User: I want to learn what improves an antibody Fv against the LysM peptidoglycan-binding domain-containing protein from Mordavella massiliensis. The sequences are below, with residues numbered sequentially along each chain.
Target: MIESSQSVQAQDPDTAAGTQKFYKSIEIGSGDTLWDLAESYTEGTDISIQEYVCDLMDINQLENDLIHEGQYLTVVYYR
Starting design, heavy chain then light chain: VH: EVQLVESGGGLMRPGGSLKLSCAASGFTFSKFDMSWVRQTPEKRLEWVAYISRNSKLIYYADTEKGRFTISRDNAKNTLYLQLSSLKIEDTAMYYCVRMHSGSTENPYWGQGTSVTVSS VL: DIKMTQSPSSMYASLGERVTFTCKASQDIRNELSWFQQRPGKSPKTLIYRASRLADGVPSRFSGSGSGQDYSLTISSLEYEDMGVYFCLQDKRFPMTFGGGTKLELK

Backbone model:
């Protein structure tokens, strides 16, 4: 699995009330799925896995939940 | 006030088709994922189908085996379920369900519409 | 598929008693758990979502707790209107699955 991340971390001001929301671009590795990413990035948050999958699909303009090795995705994470 | 009102149920013979509708009001329909859930005569609850708010993510229970189609029209605030190749075991009360959103928007169940399949 | 187990299948309790329902998932569901009440002849009503969040208009005597695979719904002081069947639902993974329900009856 080859993963390369170009982190330009930006805080979304619309979520500043108690939870900080950040964005970054990651390169999809072999065997990665949106569902696995969602499980990882929502751990410890109030965001459901299904909700997160839909959010990623909107952000990345995906037509289905399939992703491929070498594809770049903008993902959301919370701190 | 959140309201979900199902319609289109009825008495059918095996092999028939029905289209169920669910009219939504009292909330921004286009912001919520939706599901159909049915309750059998034995009172078991069974999830049937799910559609995301943008219609791009759709899942069905394995028991449907390609016989049902979920859809939504966000401009009309309406959720649909097309039932085809109906079987006696499809007899149930069919509920439209708004899925939760974030940590502040709880799920809601509709009133239900009855589907009876008998020969 | 994630199996949801509710036990017991029925309970008897007196007015004013503290009542606890349990729901066990066959794998970790990360608090993606809702509790519903169904009165006879009525559609289900949401009580709790996200394991512990109280739904709009639900009395504060209802509370949810748990994590991982083990979840509970508690009524702190039973009232007559609380009679019915209580179901849990996991919506972490498809297919979404319900428990078999626990019926609550007055002594």
């Amino acid at each position: 699995m080859i993963e390369s991340s170009q982190s330009v971390q930006a805080q979304d001001p619309d979520t500043a009330a108690g939870t900080q929301k950040f964005y970054k671009s990651i390169e999809i590795g072999s065997g990665d799925t949106l569902w696995d990413l969602a499980e990882s990035y929502t751990e410890g948050t109030d965001i459901s896995i299904q909700e997160y999958v839909c959010d990623l699909m909107d952000i990345n303009q995906l037509e289905n939940d399939l992703i491929h090795e070498g594809q770049y995705l903008t993902v959301v994470y919370y701190r | 006030e959140v309201q979900l009102v199902e319609s289109g149920g009825g008495l059918m013979r095996p092999g028939g088709s029905l289209k169920l509708s669910c009219a939504a009001s009292g909330f921004t329909f286009s912001k919520f994922d939706m599901s159909w859930v049915r309750q059998t005569p034995e009172k078991r609850l069974e999830w049937v189908a799910y559609i995301s708010r943008n219609s791009k993510l759709i899942y069905y229970a394995d028991t449907e085996k390609g016989r049902f189609t979920i859809s939504r029209d966000n401009a009309k605030n309406t959720l649909y379920l097309q039932l085809s190749s109906l079987k006696i075991e499809d007899t149930a009360m069919y509920y439209c369900v708004r899925m939760h959103s974030g940590s502040t928007e709880n799920p809601y169940w509709g009133q239900g519409t009855s589907v009876t399949v008998s020969s | 598929d994630i199996k949801m187990t509710q036990s017991p299948s029925s309970m008897y309790a007196s007015l004013g008693e503290r009542v606890t329902f349990t729901c066990k998932a066959s794998q970790d569901i990360r608090n993606e758990l809702s509790w519903f009440q169904q009165r006879p002849g009525k559609s289900p009503k949401t009580l709790i979502y996200r394991a512990s969040r109280l739904a709009d208009g639900v009395p504060s005597r209802f509370s949810g707790s748990g994590s991982g695979q083990d979840y509970s719904l508690t009524i702190s002081s039973l009232e007559y209107e609380d009679m019915g069947v209580y179901f849990c639902l996991q919506d972490k993974r498809f297919p979404m699955t319900f428990g078999g329900g626990t019926k609550l009856e007055l002594k």
How does this design sit before anything changes?

Model: Structures and binding effects alike are computed here, not measured, so whether any version really binds is unknown. In the model, the antibody covers a strongly acidic face of the target, with target W35 offering a broad aromatic surface.

On the heavy chain, CDR-H2 does much of the work. R53 forms salt bridges with target D55 and D58 and lies against C54, N54 hydrogen-bonds to D58, and K56 pairs with E63. L57 rests on W35, V53 and D65, while Y59 lies against W35 and hydrogen-bonds to W35 and D65. In CDR-H3, G102 makes a backbone hydrogen bond to E51 and S103 touches D46.

On the light chain, R30 reaches E39 and E43, E32 meets S48 and I49, and R50 and R53 both engage D46. K92 and R93 form salt bridges with E39, and F94 sits against W35 and Q50.

User: First trial: does heavy-chain D33->S + H100->R + E105->S help or hurt? D33, in CDR-H1, only grazes target C54. H100, in CDR-H3, brushes S48, and E105, also in CDR-H3, has no steady contact.

Model: Helps, by prediction, so all three mutations enter the working design. R100's side chain now hydrogen-bonds to the backbone of D46 and lies along S48. S33 and S105 make no steady contact. Light-chain R50 also shifts, trading a hydrogen bond to D46's backbone for a salt bridge with D46. A likely reason is charge: the binder sheds two acids and gains a base opposite an acidic surface. The trial can't divide the credit among the three.

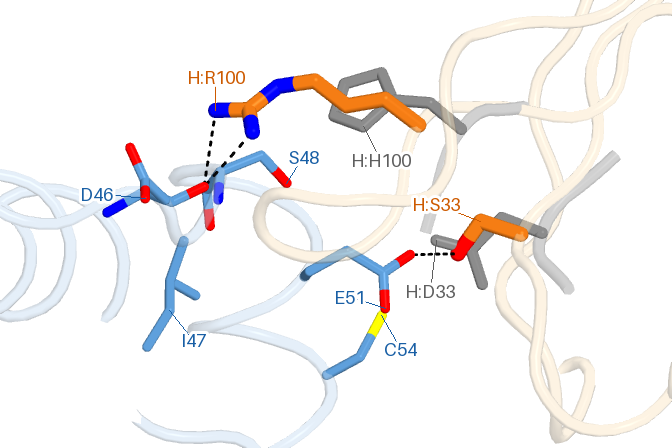
Heavy-chain H100->R and D33->S near target D46, S48, E51 and C54, with the old side chains gray, the new ones orange and the target's residues blue. Throughout, dashed lines are the polar contacts of just the one model drawn; some don't hold up in repeat predictions, and the text doesn't count them.

User: Next, does heavy-chain R53->N + light-chain R53->K + light-chain D91->S leave binding unchanged? Heavy-chain R53 holds D55 and D58 and touches C54, light-chain R53 (CDR-L2) pairs with D46, and D91 (CDR-L3) makes a backbone hydrogen bond to Q50.

Model: No, predicted binding goes down, and the working design stays as it was. Heavy-chain N53 merely grazes D58, and light-chain K53 has only a slight touch on D46. S91 keeps the hydrogen bond to Q50, as a bond made by the backbone can. The probable cause is lost charge pairing, since asparagine is neutral and can't replace arginine's salt bridges to two acids.

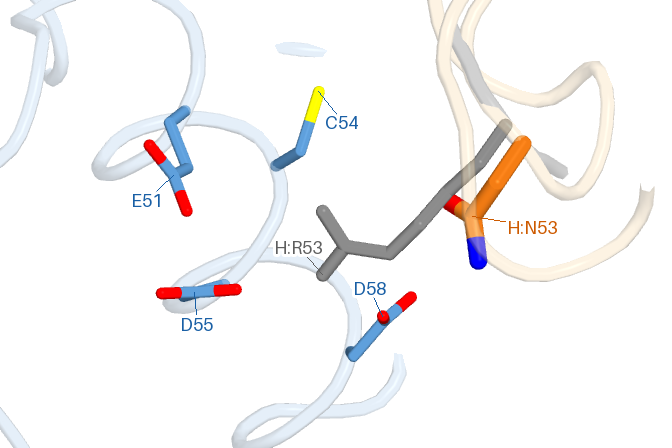
Heavy-chain R53->N beside target C54, D55 and D58.

User: Were the binder to carry heavy-chain Y59->F + light-chain E32->R, how would it fare against the target relative to the working design? Y59, in CDR-H2, lies on W35 and hydrogen-bonds to W35 and D65. E32, in CDR-L1, lightly touches I47 and S48.

Model: Likely on par with it, so neither mutation is carried forward. F59 stays against W35 but, without the hydroxyl, loses both hydrogen bonds. R32 gains a good deal: a salt bridge with E43, hydrogen bonds to T42 and the backbone of E39, and contact with I49. Meanwhile, light-chain R50 loses its salt bridge with D46. Gains and losses may simply offset each other, though the pair can't show which mutation did what.

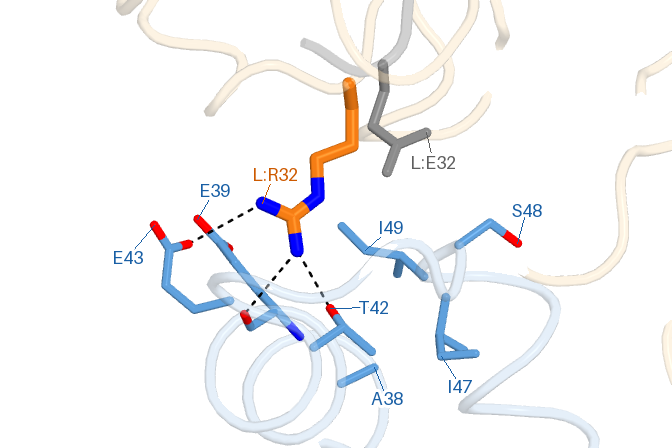
Light-chain E32->R near target E39, T42, E43 and I49.

User: Can I order heavy-chain L57->G + light-chain R30->Y without worrying about losing binding? L57, in CDR-H2, rests on W35, V53, M57 and D65. R30, in CDR-L1, now only skims E39 and E43.

Model: No, binding likely drops, and by a large margin in the prediction. The working design is unchanged. G57 retains just a faint touch on M57, and Y30 finds no steady partner. Nearby, heavy-chain R53 loses its salt bridge with D58 and K56 loses its own with E63. The likeliest reason is that glycine has no side chain to cover the nonpolar surface leucine was filling, but Y30 came along too and may share the blame.

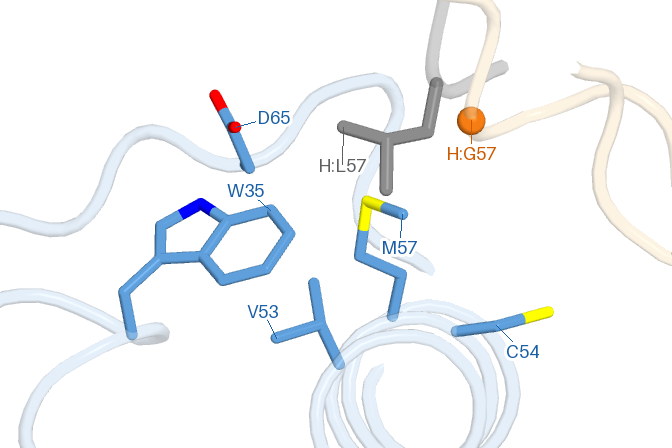
Heavy-chain L57->G facing target W35, V53, M57 and D65.

User: Does heavy-chain Y50->L + light-chain F94->Y help or hurt? Y50, in CDR-H2, grazes Q50, while F94, in CDR-L3, lies against W35 and Q50.

Model: Helps, by prediction, and both mutations join the working design. L50 settles more fully against Q50, and Y94 keeps the contacts F94 had. Around them, heavy-chain S33 gains a hydrogen bond to Q50 and light-chain R93 gains a salt bridge with D36, while L57 gives up V53 and D91 its backbone hydrogen bond. The new charge pair at D36 may contribute, but how much each mutation matters is open.

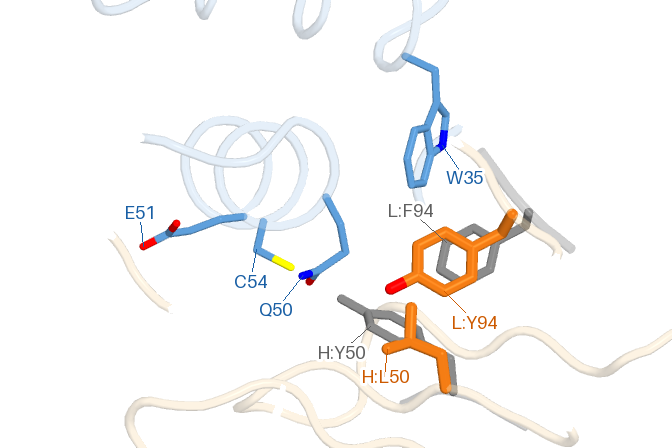
Light-chain F94->Y and heavy-chain Y50->L around target W35 and Q50.

User: Does heavy-chain N54->V + light-chain Y94->R leave binding unchanged? N54, in CDR-H2, hydrogen-bonds to D58, and Y94 is the tyrosine just described, against W35 and Q50.

Model: No, predicted binding goes down, so N54 and Y94 stay. V54 has no steady contact, and R94 keeps W35 but loses Q50. Heavy-chain R53 and K56 pick up some new contacts, yet S33 loses its hydrogen bond to Q50 and Y59 its bond to W35. One plausible factor is polarity: valine's side chain can't hydrogen-bond to an acid such as D58.

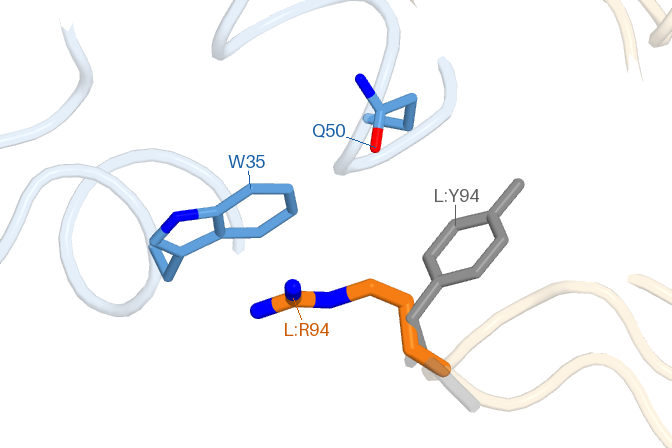
Light-chain Y94->R against target W35 and Q50.

User: Were the binder to carry heavy-chain N54->L + S101->K + S105->N, how would it fare relative to the working design? N54 still bonds to D58. S101, in CDR-H3, hydrogen-bonds to E51, and S105 touches nothing steadily.

Model: Likely worse, so all three are dropped. L54 just brushes D58, and N105 is as idle as S105 was. K101 does form salt bridges with D14 and E51, but K56 loses its pairing with E63. Leucine, like valine, can't offer D58 a hydrogen bond, which may be part of the cost. The added charge pairs at position 101 evidently don't make up the difference.

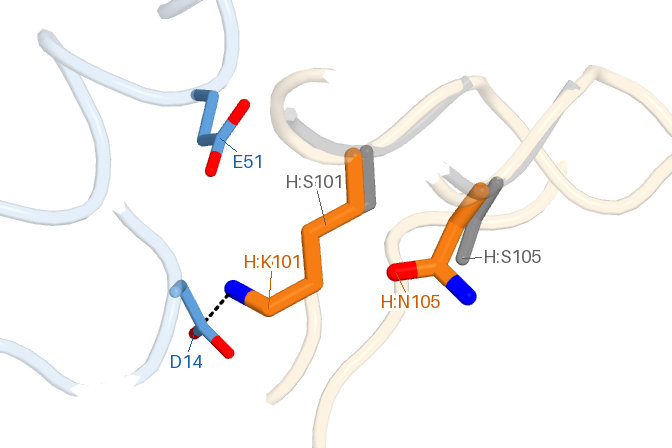
Heavy-chain S101->K and S105->N, with target D14 and E51.

User: Can I order heavy-chain R53->S + heavy-chain S103->E + light-chain R53->N without worrying about losing binding? Heavy-chain R53 pairs with D55 and D58 and touches C54, S103 (CDR-H3) sits on D46, and light-chain R53 pairs with D46.

Model: No, binding likely drops, again by a large margin, and the working design stands. The model doesn't place this variant reliably on the target, so its new contacts can't be read. Charge is a reasonable suspect: two arginines that faced acids are gone, and a glutamate is added where S103 met D46.

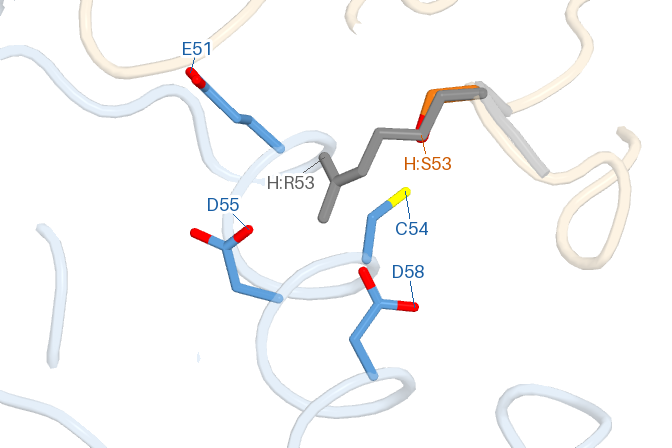
Heavy-chain R53->S, laid onto the earlier design's pose, near target C54, D55 and D58.

User: Does heavy-chain Y59->L + light-chain R50->Q help or hurt? Y59 lies on W35 and hydrogen-bonds to W35 and D65. R50, in CDR-L2, has a salt bridge with D46.

Model: Helps, by prediction, and both mutations are kept in the working design. L59 still rests on W35 but has no hydrogen bonds, and Q50 holds D46 through a hydrogen bond instead of a salt bridge. On paper that is a loss of polar contacts, so the contacts don't explain the gain. What can be said is that a nonpolar side chain suits the face of W35 well enough without the hydroxyl.

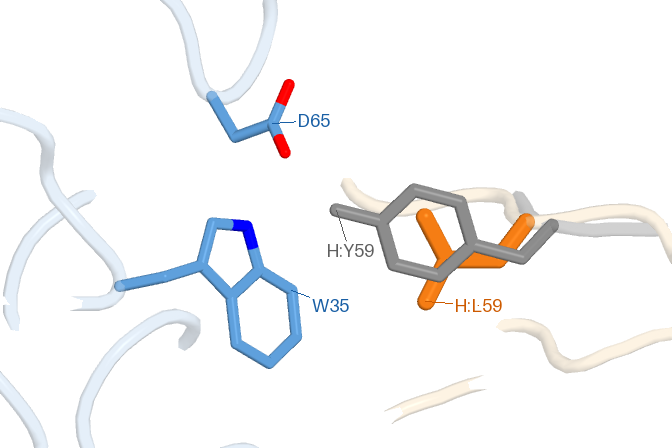
Heavy-chain Y59->L beside target W35 and D65.

User: Does heavy-chain N54->R + heavy-chain S101->R + light-chain Q50->R leave binding unchanged? N54 bonds to D58, S101 to E51, and light-chain Q50 to D46.

Model: No, predicted binding goes down, and none of the three is adopted. Yet each arginine finds an acid: R54 pairs with D58, R101 with D14, and R50 with D46 while also hydrogen-bonding to the backbone of T45. R101 does give up E51. The contact picture looks healthy, so it doesn't account for the decline.

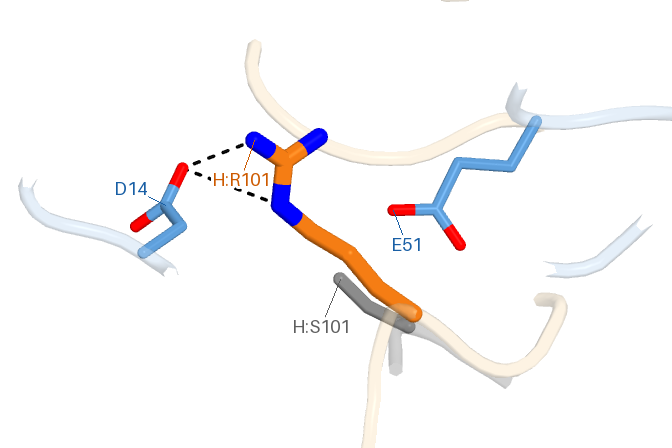
Heavy-chain S101->R between target D14 and E51.

User: Were the binder to carry heavy-chain L50->Y + light-chain Q50->R + light-chain K92->Y, how would it fare relative to the working design? Heavy-chain L50 lies against target Q50, light-chain Q50 bonds to D46, and K92 (CDR-L3) pairs with E39 and touches I49.

Model: Likely worse, so the working design keeps L50, Q50 and K92. Y50 still covers target Q50, R50 regains a salt bridge with D46, and Y92 hydrogen-bonds to E39 and stays near I49. Elsewhere, S33 loses its hydrogen bond to Q50 and K56 its salt bridge with E63. Tyrosine's lack of positive charge beside E39 may matter, but two other mutations came with it.

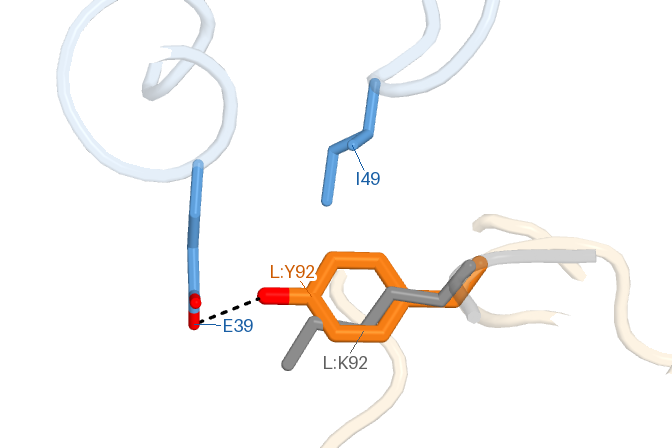
Light-chain K92->Y at target E39 and I49.

User: Can I order just heavy-chain L50->Y + light-chain Q50->R, with K92 left alone, without worrying about losing binding? The old contacts are the same: L50 on target Q50, light-chain Q50 on D46.

Model: No, binding likely drops, and both positions stay as they are. Y50 lies against target Q50 and R50 pairs with D46, but S33 again loses its hydrogen bond to Q50. So this pair is unfavorable even with K92 in place, and the previous result needn't be pinned on Y92. The lost S33 bond is a possible contributor.

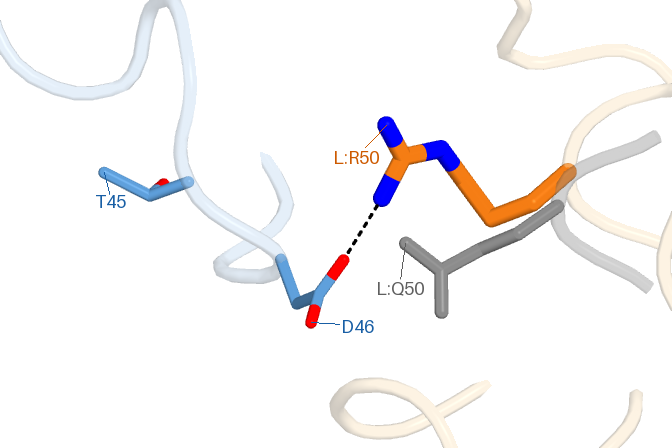
Light-chain Q50->R near target T45 and D46.

User: Does heavy-chain N54->R + light-chain Q50->R help or hurt? That leaves S101 on E51, and replaces N54, bonded to D58, and Q50, bonded to D46.

Model: Hurts, by prediction, and neither is carried forward. R54 forms a salt bridge with D58, and R50 pairs with D46 and hydrogen-bonds to the backbone of T45. Keeping S101 therefore doesn't rescue these two arginines. Both appear well partnered, and the contacts give no clear reason for the loss.

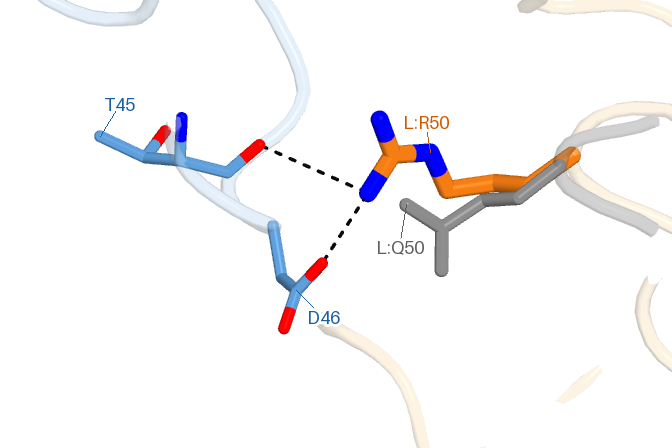
Light-chain Q50->R with target T45 and D46.

User: Does heavy-chain R100->L + light-chain R30->N + light-chain K92->M leave binding unchanged? R100 bonds to the backbone of D46 and lies on S48. R30 now bonds to T42 and the backbone of E39 and touches I49, and K92 pairs with E39 and touches I49.

Model: No, predicted binding goes down, and steeply. The working design keeps all three basic residues. L100 only skims D46 and E51, N30 only skims T42 and E43, and M92 holds I49 but not E39. Light-chain E32 gains contacts with S48 and I49, which evidently isn't enough. Removing three positive charges from an acidic interface is the likely reason, with no way to rank them.

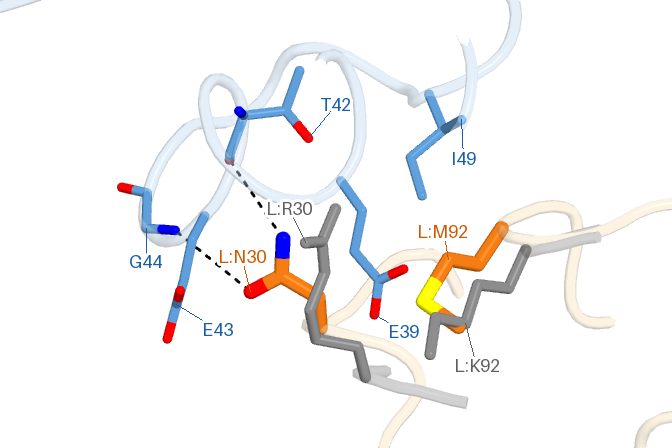
Light-chain R30->N and K92->M around target E39, T42, E43 and I49.

User: Were the binder to carry heavy-chain S33->G + R100->L, how would it fare relative to the working design? S33 hydrogen-bonds to Q50, and R100 holds the backbone of D46 and S48.

Model: Likely far worse, so both stay as serine and arginine. G33 has no steady contact and L100 only grazes E51. Light-chain Q50 also loses its bond to D46. Both replacements lack the polar side chain that made the original hydrogen bonds, which plausibly underlies the drop.

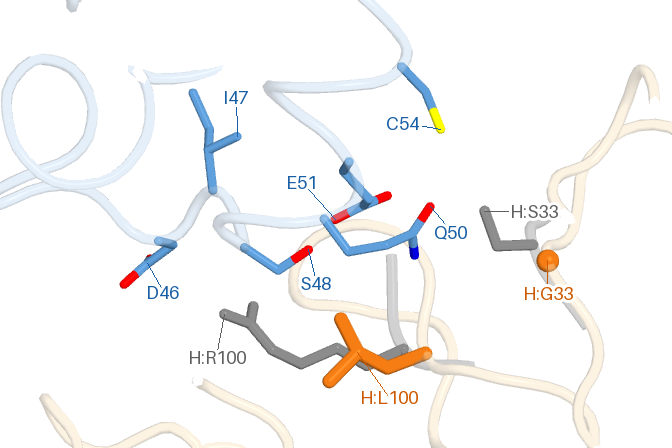
Heavy-chain R100->L and S33->G near target D46, S48, Q50 and E51.

User: Can I order heavy-chain L50->Y + S101->R without worrying about losing binding? L50 lies against Q50, and S101 hydrogen-bonds to E51.

Model: No, binding likely drops, and by a lot, so neither enters the working design. Oddly, the contacts look richer: Y50 touches Q50 and hydrogen-bonds to it, and R101 pairs with D14 and E51. Nothing in them explains the result.

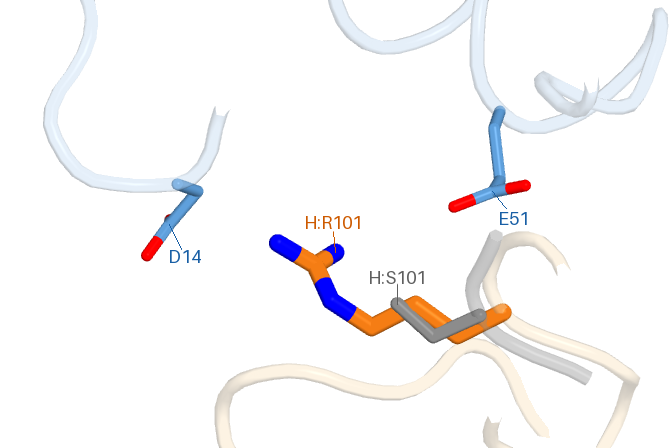
Heavy-chain S101->R reaching target D14 and E51.

User: Does heavy-chain N54->V + R100->S help or hurt? N54 bonds to D58, and R100 to the backbone of D46, with S48 alongside.

Model: Hurts, by prediction, and badly, so the working design is unchanged. V54 and S100 retain only faint touches, on D58 and E51. Light-chain E32 moves onto S48 and I49, as it did when L100 came with N30 and M92. Serine is polar but short and uncharged, so it probably can't do arginine's job at D46.

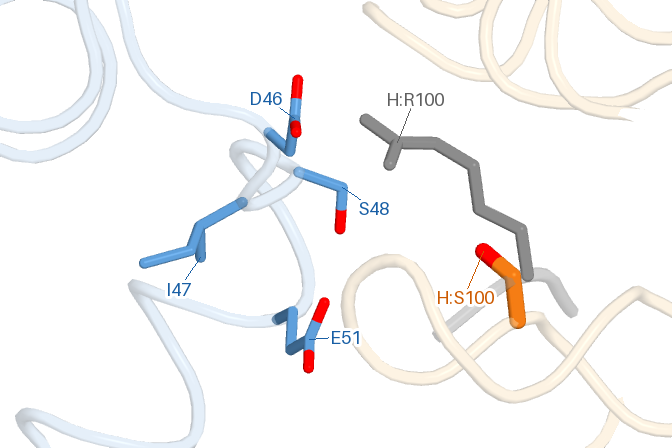
Heavy-chain R100->S near target D46, S48 and E51.

User: Which design is the overall best, and how does it compare with the start?

Model: It is the working design as it stood after heavy-chain Y59->L + light-chain R50->Q, and it is predicted to be far better than the start. It carries heavy-chain S33, L50, L59, R100 and S105, and light-chain Q50 and Y94.
Final design, heavy chain then light chain: VH: EVQLVESGGGLMRPGGSLKLSCAASGFTFSKFSMSWVRQTPEKRLEWVALISRNSKLILYADTEKGRFTISRDNAKNTLYLQLSSLKIEDTAMYYCVRMRSGSTSNPYWGQGTSVTVSS VL: DIKMTQSPSSMYASLGERVTFTCKASQDIRNELSWFQQRPGKSPKTLIYQASRLADGVPSRFSGSGSGQDYSLTISSLEYEDMGVYFCLQDKRYPMTFGGGTKLELK

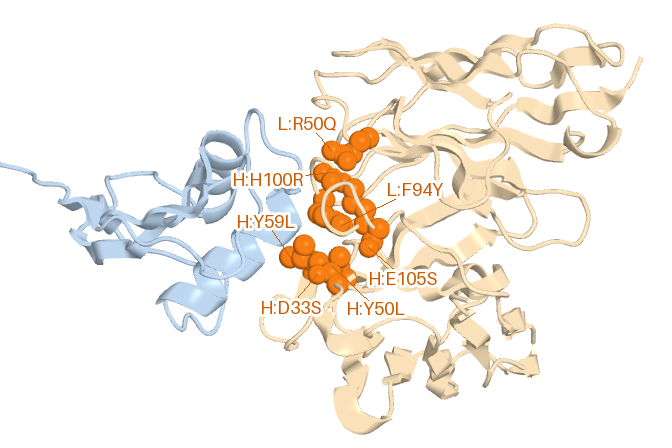
The whole final complex, with the target pale blue, the binder pale orange and the side chains that differ from the start shown as orange spheres.

User: So what does this target want from a binder?

Model: The predictions favor positive charge set against particular acids. Heavy-chain R53 faces D55 and D58, heavy-chain R100 reaches the backbone of D46, and light-chain R30, R53 and K92 serve E39 and D46. Every trial that replaced any of these fared worse, and all three that removed R100 fared much worse.

They favor nonpolar or aromatic side chains around W35: leucine at heavy-chain 57 and 59, and tyrosine at light-chain 94. At 59, phenylalanine came out even and leucine was part of a gain, so the hydroxyl seems dispensable. Leucine also looks better than tyrosine at heavy-chain 50, against Q50.

Small polar residues appear to suit heavy-chain 33, 54 and 101, which bond to Q50, D58 and E51. At 54, valine, leucine and arginine all appeared in losing trials.

What to avoid is glycine at 57, acid near D46, and the assumption that more charge is always better. Arginine at heavy-chain 54 or 101, or at light-chain 50, made salt bridges and still came with losses. Every trial combined mutations, so these are leanings about positions, not proof for any single change.